Client: The target is ferredoxin:thioredoxin reductase from the Parcubacteria group.

Target sequence: MINISKNAVEDLFSSLSSFNSCRGYFLNPDTAFTKSLIESLLINDDRYGYQACPCRLASGERSLDLDIICPCDYRDSDVAEFGACYCGLYVSRQLAQTGEPIKPIPERRPTKQDRLKSSNKKEIAMSEESNSIKYPIWRCEVCGYLCARDEAPDTCPICGVSRDRFAKVNIVTVAAK

Starting minibinder sequence: QEESSLSRAERRARLERFLEKLEERRREKGMPYEQAGAFIMLEKAFDSGDDEELERLMREFMS

Predicted complex (target, then binder):
Amino acid sequence: MINISKNAVEDLFSSLSSFNSCRGYFLNPDTAFTKSLIESLLINDDRYGYQACPCRLASGERSLDLDIICPCDYRDSDVAEFGACYCGLYVSRQLAQTGEPIKPIPERRPTKQDRLKSSNKKEIAMSEESNSIKYPIWRCEVCGYLCARDEAPDTCPICGVSRDRFAKVNIVTVAAK
Amino acid sequence: QEESSLSRAERRARLERFLEKLEERRREKGMPYEQAGAFIMLEKAFDSGDDEELERLMREFMS
């Protein structure tokens, strides 16, 4: 049985609270619930080697689960649309202040079949490539931070996720005719 | 017993099939707040060998 210490849960809770408060991300104010999710992240981390979302079924292969490593690719869209991410760990500023109950949140993650079909193609790619930018453009898949650099940064300066959560994107300017 | 190790592998495969079904149901109906920890609870029951608790949880979460 995986045994997660209370100190490990408290340390991660404090770290996430500190890191996120100055970046506009808010933890669920139900502290007991939030700490139970943090414990679940640590259990997943021990089991798989990464903090897979506790509310989703991890495949056990990091490269297949990148989109659901906490913070997941769907967090910002779900918080914006529903007030909370799928597992309820992150909430909107309003929910953090009021403590209103979270309604069931539909799954934004593509199905396993759809993920397999799209693994070699990105829908965010533009139809035309611009030559006005001398560097490749990288997008953090978690928070949308864009940068023009030879390589993606080691860590997203906005949300703290690692380099492998960035994707190269093409930004084109289409002249109106 | 040798059957216990083989039984563990079969029990693991059955749990994984159940987890996929649960995930599909949640995709259709959304994530209920009260069941956010269901996958972890099922994994803990399996890891502890508590088959009665595992069966109880499976009935609870799919009901």

Consultant: Every structure here, and every gain, loss or lack of change in binding, is a computational estimate rather than a measurement.

Client: The first step is Arg27Asn. In binder helix 1, Arg27 lies against target Glu107 and Thr111 and hydrogen-bonds to the backbone of Arg109 and Pro110. Summarise the consequence for binding.

Consultant: Reduced binding is predicted. Asn27 keeps only the contact with target Glu107, probably because it is too short to reach farther along that loop.

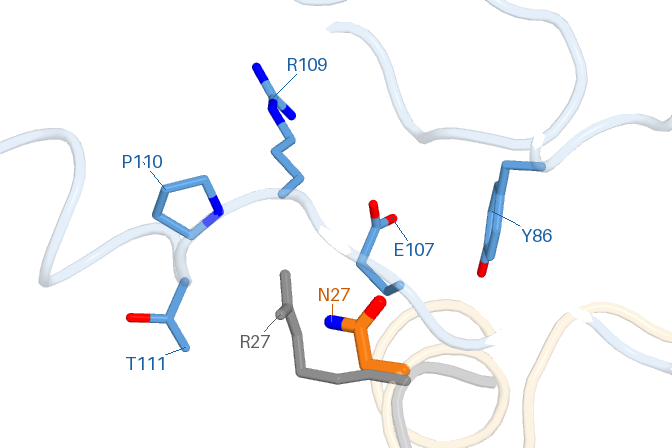
Arg27Asn near target Glu107, Arg109, Pro110 and Thr111, with the old side chain gray, the new one orange and target residues blue. Here and below, any dashes link polar atoms that lie close in one sampled model; only those that persist from model to model count as bonds in the text.

Client: Tyr33, in binder helix 2, hydrogen-bonds to target Asp30 and rests against Phe33 and Ile102. Classify the effect of Tyr33Gln on binding as increased, decreased or unchanged.

Consultant: Increased, by prediction, so this becomes the parent sequence for the next step. Gln33 still meets target Phe33 and Ile102, though it lacks the hydrogen bond here. A slimmer side chain may fit more easily, but the contacts don't explain the gain.

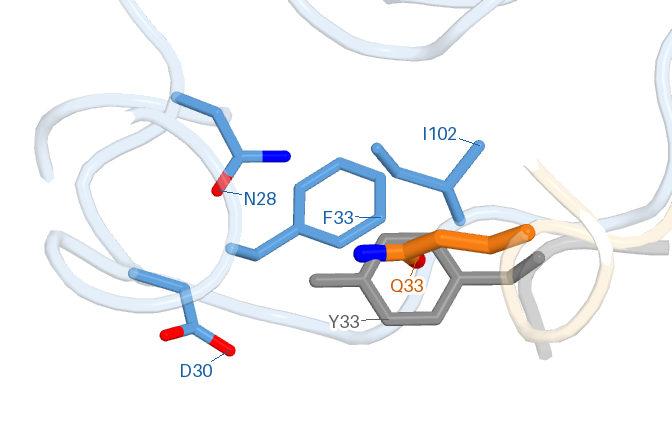
Tyr33Gln with target Asn28, Asp30, Phe33 and Ile102.

Client: Next is Leu19Arg/Glu23Arg/Gly30Val/Ala36Val. Binder Leu19 and Glu23 touch target Leu57, the binder's loop residue Gly30 grazes target Pro104 through Pro106, and binder Ala36 sits against target Phe33. Where does this land relative to the parent sequence?

Consultant: Far below it in predicted binding, with no reliable placement on the target. Arginines beside a leucine, or valines in tight spaces, could be responsible, but their effects can't be separated here.

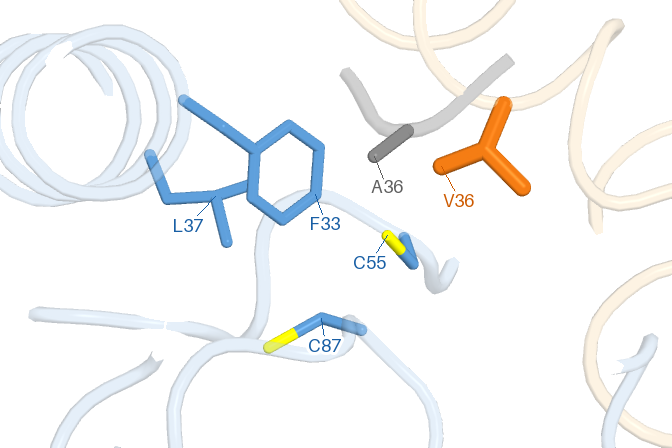
Ala36Val laid onto the earlier design's pose, near target Phe33, Leu37, Cys55 and Cys87.

Client: Can you tell me how binding shifts, if at all, with Glu23Arg alone, replacing the glutamate beside target Leu57?

Consultant: It is predicted to shift downward. Arg23 still touches Leu57, so lost contact isn't the explanation. A positive charge may be unwelcome near target Arg56.

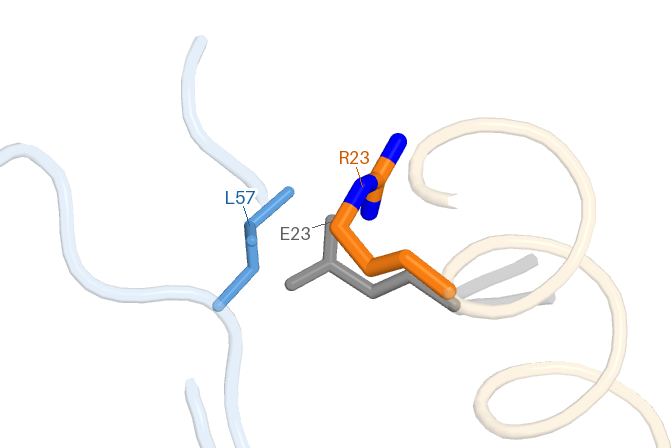
Glu23Arg beside target Leu57.

Client: Summarise the binding consequence of Glu23Lys/Arg26Lys/Gly30Asp/Asp47Ala. Binder Glu23 meets target Leu57, Arg26 hydrogen-bonds to the target's Cys55 backbone, Gly30 skims the target loop around Ile105, and Asp47 forms a salt bridge with target Arg47.

Consultant: Greatly reduced binding is predicted, and no dependable complex emerges. Removing the salt bridge and reversing the charge at binder position 23 are plausible causes, though neither is isolated.

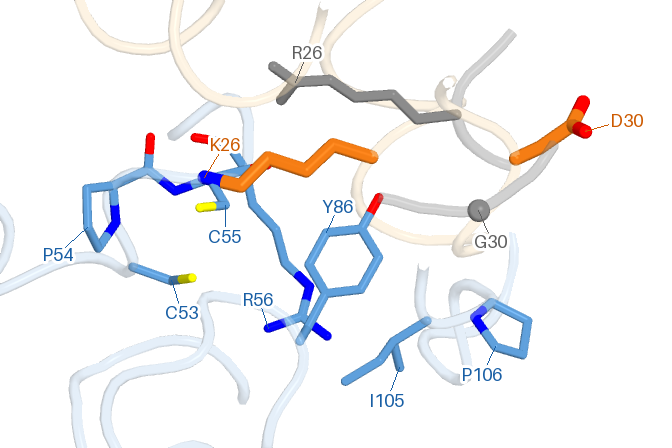
Arg26Lys/Gly30Asp laid onto the earlier design's pose, near target Cys55, Tyr86, Ile105 and Pro106.

Client: Glu43, in binder helix 2, lies along target Arg47 and forms a salt bridge with it. Is binding increased, decreased or unchanged by Glu43Gln?

Consultant: Essentially unchanged in the prediction, so Glu43 stays. Gln43 hydrogen-bonds to target Tyr48 instead, while binder Arg26 gains a backbone hydrogen bond with target Glu107 and binder Glu23 nears that residue's like charge. The new bonds may offset the lost bridge.

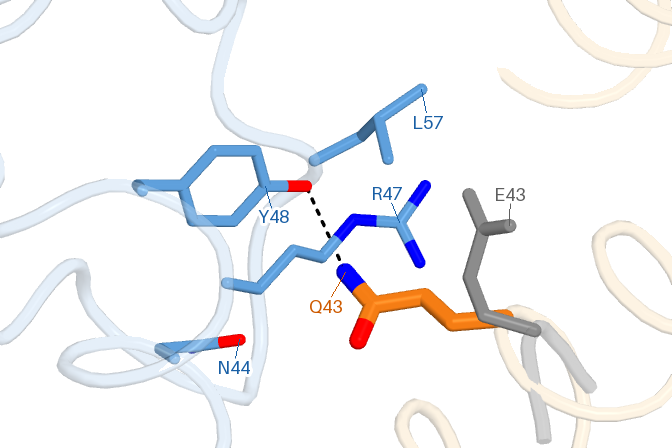
Glu43Gln with target Asn44, Arg47, Tyr48 and Leu57.

Client: Pro32, in the binder's loop, only brushes target Pro104. Where does Pro32Ser land relative to the parent sequence?

Consultant: Above it in predicted binding, and it is carried forward with Tyr33Gln. Ser32 makes the same faint contact. Elsewhere, binder Arg12 gains a hydrogen bond to target Tyr48, and binder Glu16 and Glu23 reach target Leu57 and Arg56 respectively, while binder Met31 leaves target Cys55. A more flexible loop may let helix 1 settle better.

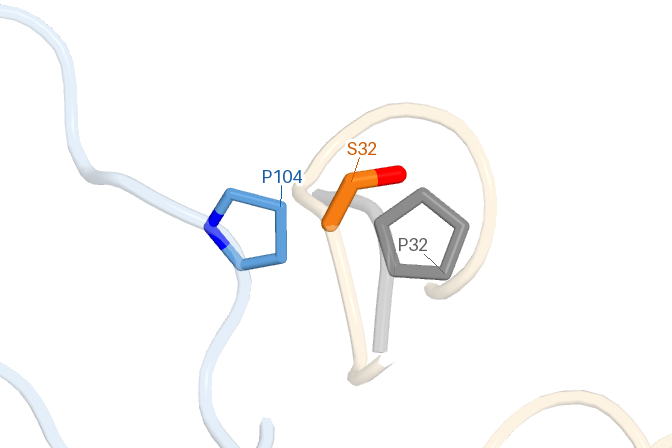
Pro32Ser beside target Pro104.

Client: Binder Glu43 now holds target Arg47 through a salt bridge and a backbone hydrogen bond. How does binding shift, if at all, with Glu43Tyr?

Consultant: Downward, as modelled. Tyr43 merely leans on Arg47, and binder Asp47 loses target Ile43, although binder Gln33 gains a hydrogen bond to target Asn28. Since neutral glutamine is tolerated, the ring's bulk is a likelier cause than lost charge alone.

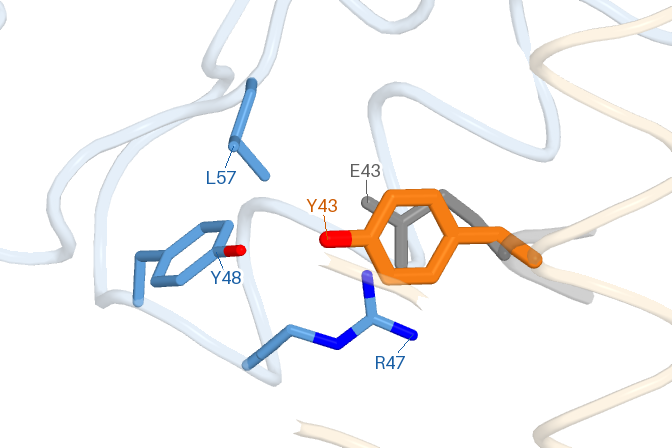
Glu43Tyr with target Arg47, Tyr48 and Leu57.

Client: Take Glu16Ser/Glu23Asp/Ile40Gln/Ser48Asn. Both binder glutamates touch target Leu57, with Glu23 also bonding to its backbone and meeting target Arg56. Binder Ile40 rests on target Ser36 and Leu37, and binder Ser48 on target Met1. What is the consequence for binding?

Consultant: Sharply reduced binding is expected. Ser16 and Asp23 lose their hold on target Leu57, Asp23 sits near the like charge of target Glu107, and binder Arg12 loses target Tyr48. Gln40 meets target Ser40 and Pro54 and hydrogen-bonds to Asn44, while Asn48 keeps the Met1 contact. Helix 1 seems to loosen, but no single substitution can be blamed.

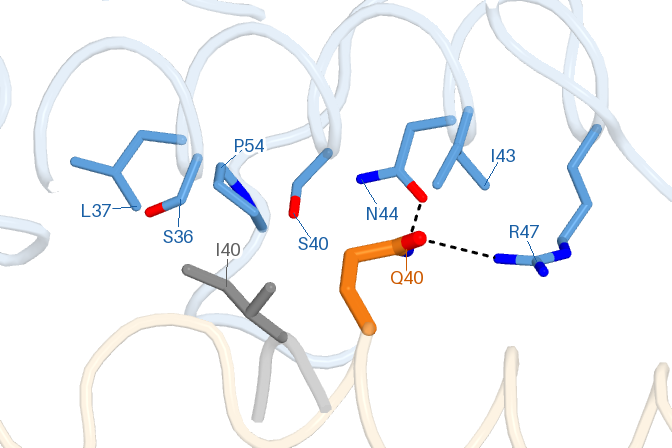
Ile40Gln among target Ser36, Leu37, Ser40, Asn44 and Pro54.

Client: Gly37, in binder helix 2, scarcely reaches target Phe33. How would you classify the effect of Gly37Met?

Consultant: Predicted binding is about unchanged, so glycine stays. Met37 lies across target Phe33 and Ser36, but the added contact may only repay the cost of restraining a flexible side chain.

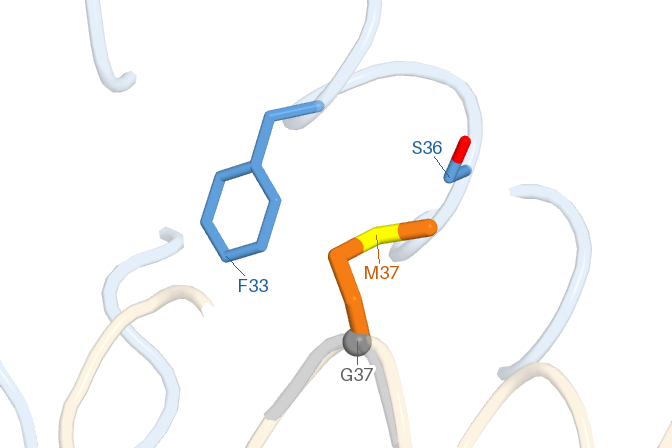
Gly37Met with target Phe33 and Ser36.

Client: Arg12, in binder helix 1, hydrogen-bonds to target Tyr48 and sits near the like charge of target Arg47. Where does Arg12Tyr land?

Consultant: Below the parent sequence, by prediction. Tyr12 touches target Leu57 and bonds to the Ala58 backbone, but the Tyr48 bond goes, as do the binder's contacts from Glu23 to target Arg56 and from Asp47 to target Ile43. Those losses may outweigh the relief from repulsion.

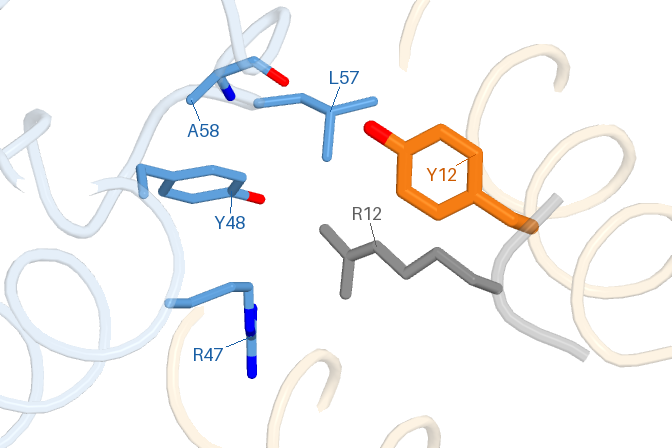
Arg12Tyr with target Arg47, Tyr48, Leu57 and Ala58.

Client: Leu19, in the same binder helix, rests against target Leu57. Could you tell me whether binding shifts with Leu19Phe?

Consultant: It doesn't shift appreciably in the prediction, and leucine stays. Phe19 covers target Arg56 and Leu57. Binder Arg12 and Leu15 also reach Leu57, but binder Glu20 leaves it and binder Glu23 leaves Arg56. The ring seems to redistribute contacts without a net benefit.

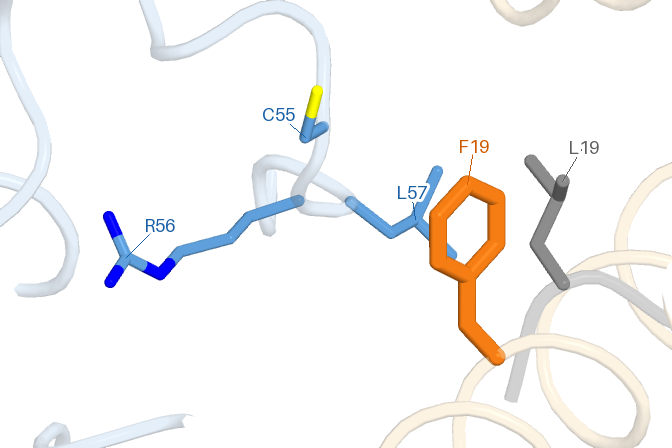
Leu19Phe with target Cys55, Arg56 and Leu57.

Client: Sum up the effect of Arg27Ala/Phe39Leu/Glu43Asp/Ser48Gly. On the binder, Arg27 holds target Glu107, Arg109 and Thr111, Phe39 covers target Cys55 and Arg56, Glu43 pairs with target Arg47, and Ser48 touches target Met1.

Consultant: Reduced binding is predicted. Ala27 has no lasting contact, Leu39 keeps only Cys55, and Gly48 hardly reaches Met1, though Asp43 retains the salt bridge. Binder Glu23 also stops resting against target Arg56 and Leu57. Shorter side chains probably cost contact collectively, consistent with Arg27Asn.

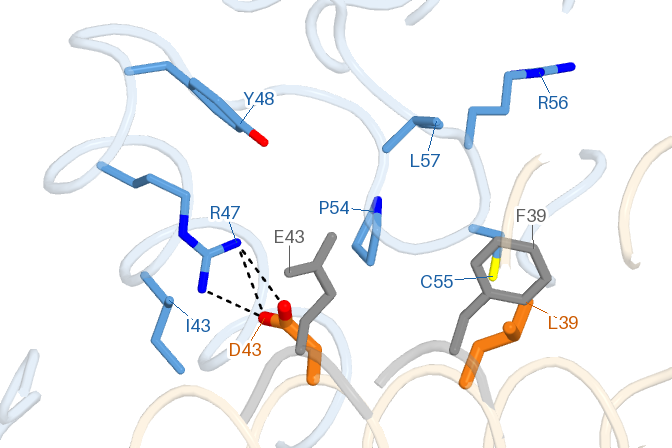
Phe39Leu/Glu43Asp with target Arg47, Cys55, Arg56 and Leu57.

Client: Binder Glu23 touches target Arg56 and Leu57 and hydrogen-bonds to the latter's backbone. Classify Glu23Thr as increasing, decreasing or preserving binding.

Consultant: Decreasing, as computed. Thr23 makes no sustained contact, and a new bond from binder Arg27 to the target's Pro110 backbone doesn't compensate. Taken with Glu23Arg, this suggests the position needs both reach and a hydrogen-bond acceptor.

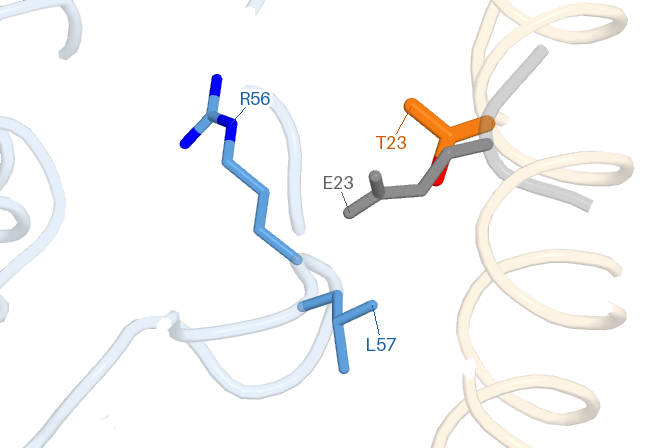
Glu23Thr beside target Arg56 and Leu57.

Client: Now Arg26Ala/Lys29Glu/Ser48Ala/Asp51Ala. Binder Arg26 and Lys29 just graze target Tyr86 and Pro104 respectively, binder Ser48 touches target Met1, and Asp51 in binder helix 3 has no regular partner on the target. Where does this land?

Consultant: Above the parent sequence in predicted binding, and all four substitutions are kept. Ala26 and Glu29 remain marginal, and neither Ala48 nor Ala51 holds the target. The new contacts are elsewhere: binder Met31, Ser32 and Lys44 settle against target Cys55, Pro104 and Glu39 respectively. Alanine may steady the helices, but the credit can't be divided.

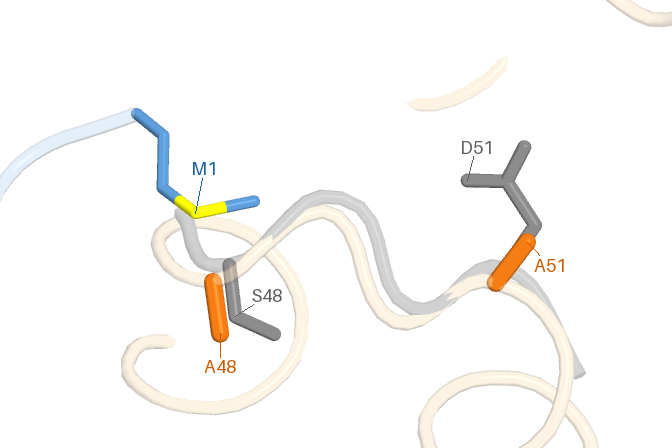
Ser48Ala/Asp51Ala with target Met1.

Client: Phe39, in binder helix 2, now spans target Cys55, Arg56 and Leu57. How does binding shift, if at all, with Phe39Gln?

Consultant: Steeply downward, by prediction. Gln39 touches Cys55 and hydrogen-bonds to the backbone of target Pro54 and Arg56, but binder Glu23 loses target Leu57 and binder Gln33 loses a bond to target Asp30. Polar bonds apparently can't replace a broad nonpolar ring against this loop.

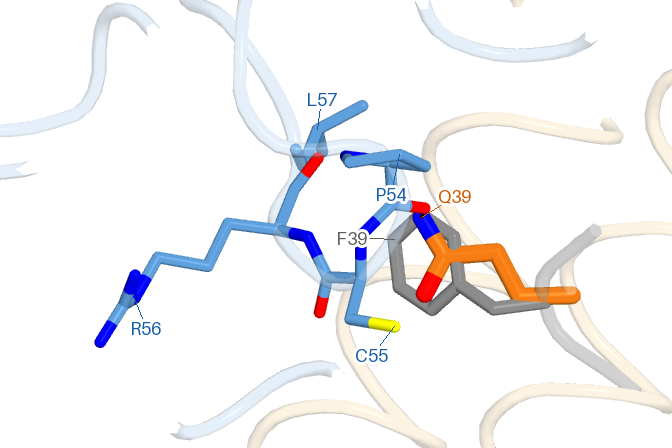
Phe39Gln with target Pro54, Cys55, Arg56 and Leu57.

Client: Lys44, also in binder helix 2, lies against target Glu39 and Ile43, forming a salt bridge with the glutamate. Summarise the consequence of Lys44Arg.

Consultant: Roughly unaltered binding is expected, so lysine stays. Arg44 keeps the salt bridge without the close packing, and binder Phe39 loses target Leu57. The positive charge may matter more than the side chain's shape.

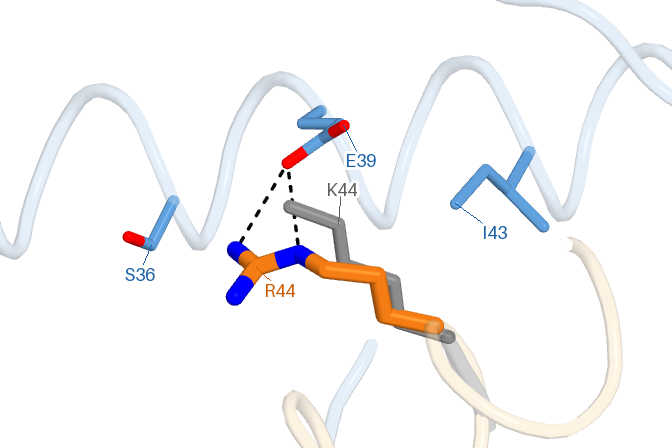
Lys44Arg with target Ser36, Glu39 and Ile43.

Client: Classify Glu16Ile/Arg17Ala/Gly37Met/Met62Leu. On the binder, Glu16 touches target Leu57, Gly37 brushes target Phe33, and Arg17 and Met62 make no consistent target contact.

Consultant: About unchanged in predicted binding, so none is adopted. Ile16 keeps Leu57, Met37 again covers target Phe33 and Ser36, and Ala17 and Leu62 stay uninvolved. These positions appear tolerant, though opposing effects could cancel.

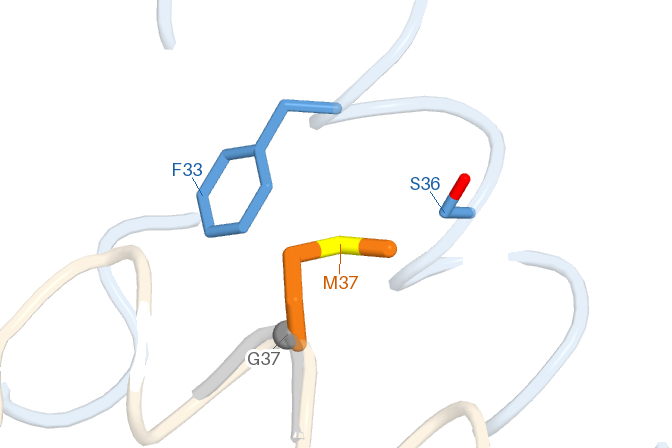
Gly37Met beside target Phe33 and Ser36.

Client: Which design comes out best overall?

Consultant: The one carrying Arg26Ala/Lys29Glu/Pro32Ser/Tyr33Gln/Ser48Ala/Asp51Ala. It is predicted to bind far better than the starting design, with a confidently modelled interface.

Final sequence: QEESSLSRAERRARLERFLEKLEERAREEGMSQEQAGAFIMLEKAFDAGDAEELERLMREFMS

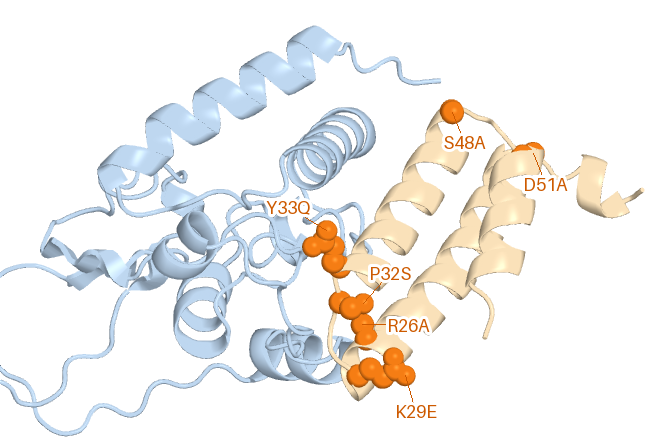
The whole final complex, with the target pale blue, the binder pale orange and side chains that differ from the start as orange spheres.

Client: What does this target want from a binder?

Consultant: The predictions favor a firm hold on the target loop from Cys55 to Leu57, using an aromatic ring at binder position 39 and a long hydrogen-bond acceptor, glutamate, at 23. They also favor arginine at binder position 27, reaching the target's Arg109 backbone. Binder Met31, Ala36 and Ile40 supply nonpolar contact with target Tyr86, Phe33 and Leu37 respectively, though none is varied alone.

Along the target helix, the favored design pairs binder Glu43 and Asp47 with target Arg47, binder Lys44 with target Glu39, and binder Arg12 with target Tyr48. Glutamine at binder position 43 or arginine at 44 does about as well. The predicted gains come from around the main contacts: serine at binder position 32, glutamine at 33, and a mostly alanine set of peripheral substitutions.

The predictions argue against shortening binder residues 23 or 27, a positive charge at 23, glutamine at 39, and tyrosine at 12 or 43. Extra bulk at 19 or 37 adds contact without improving predicted binding.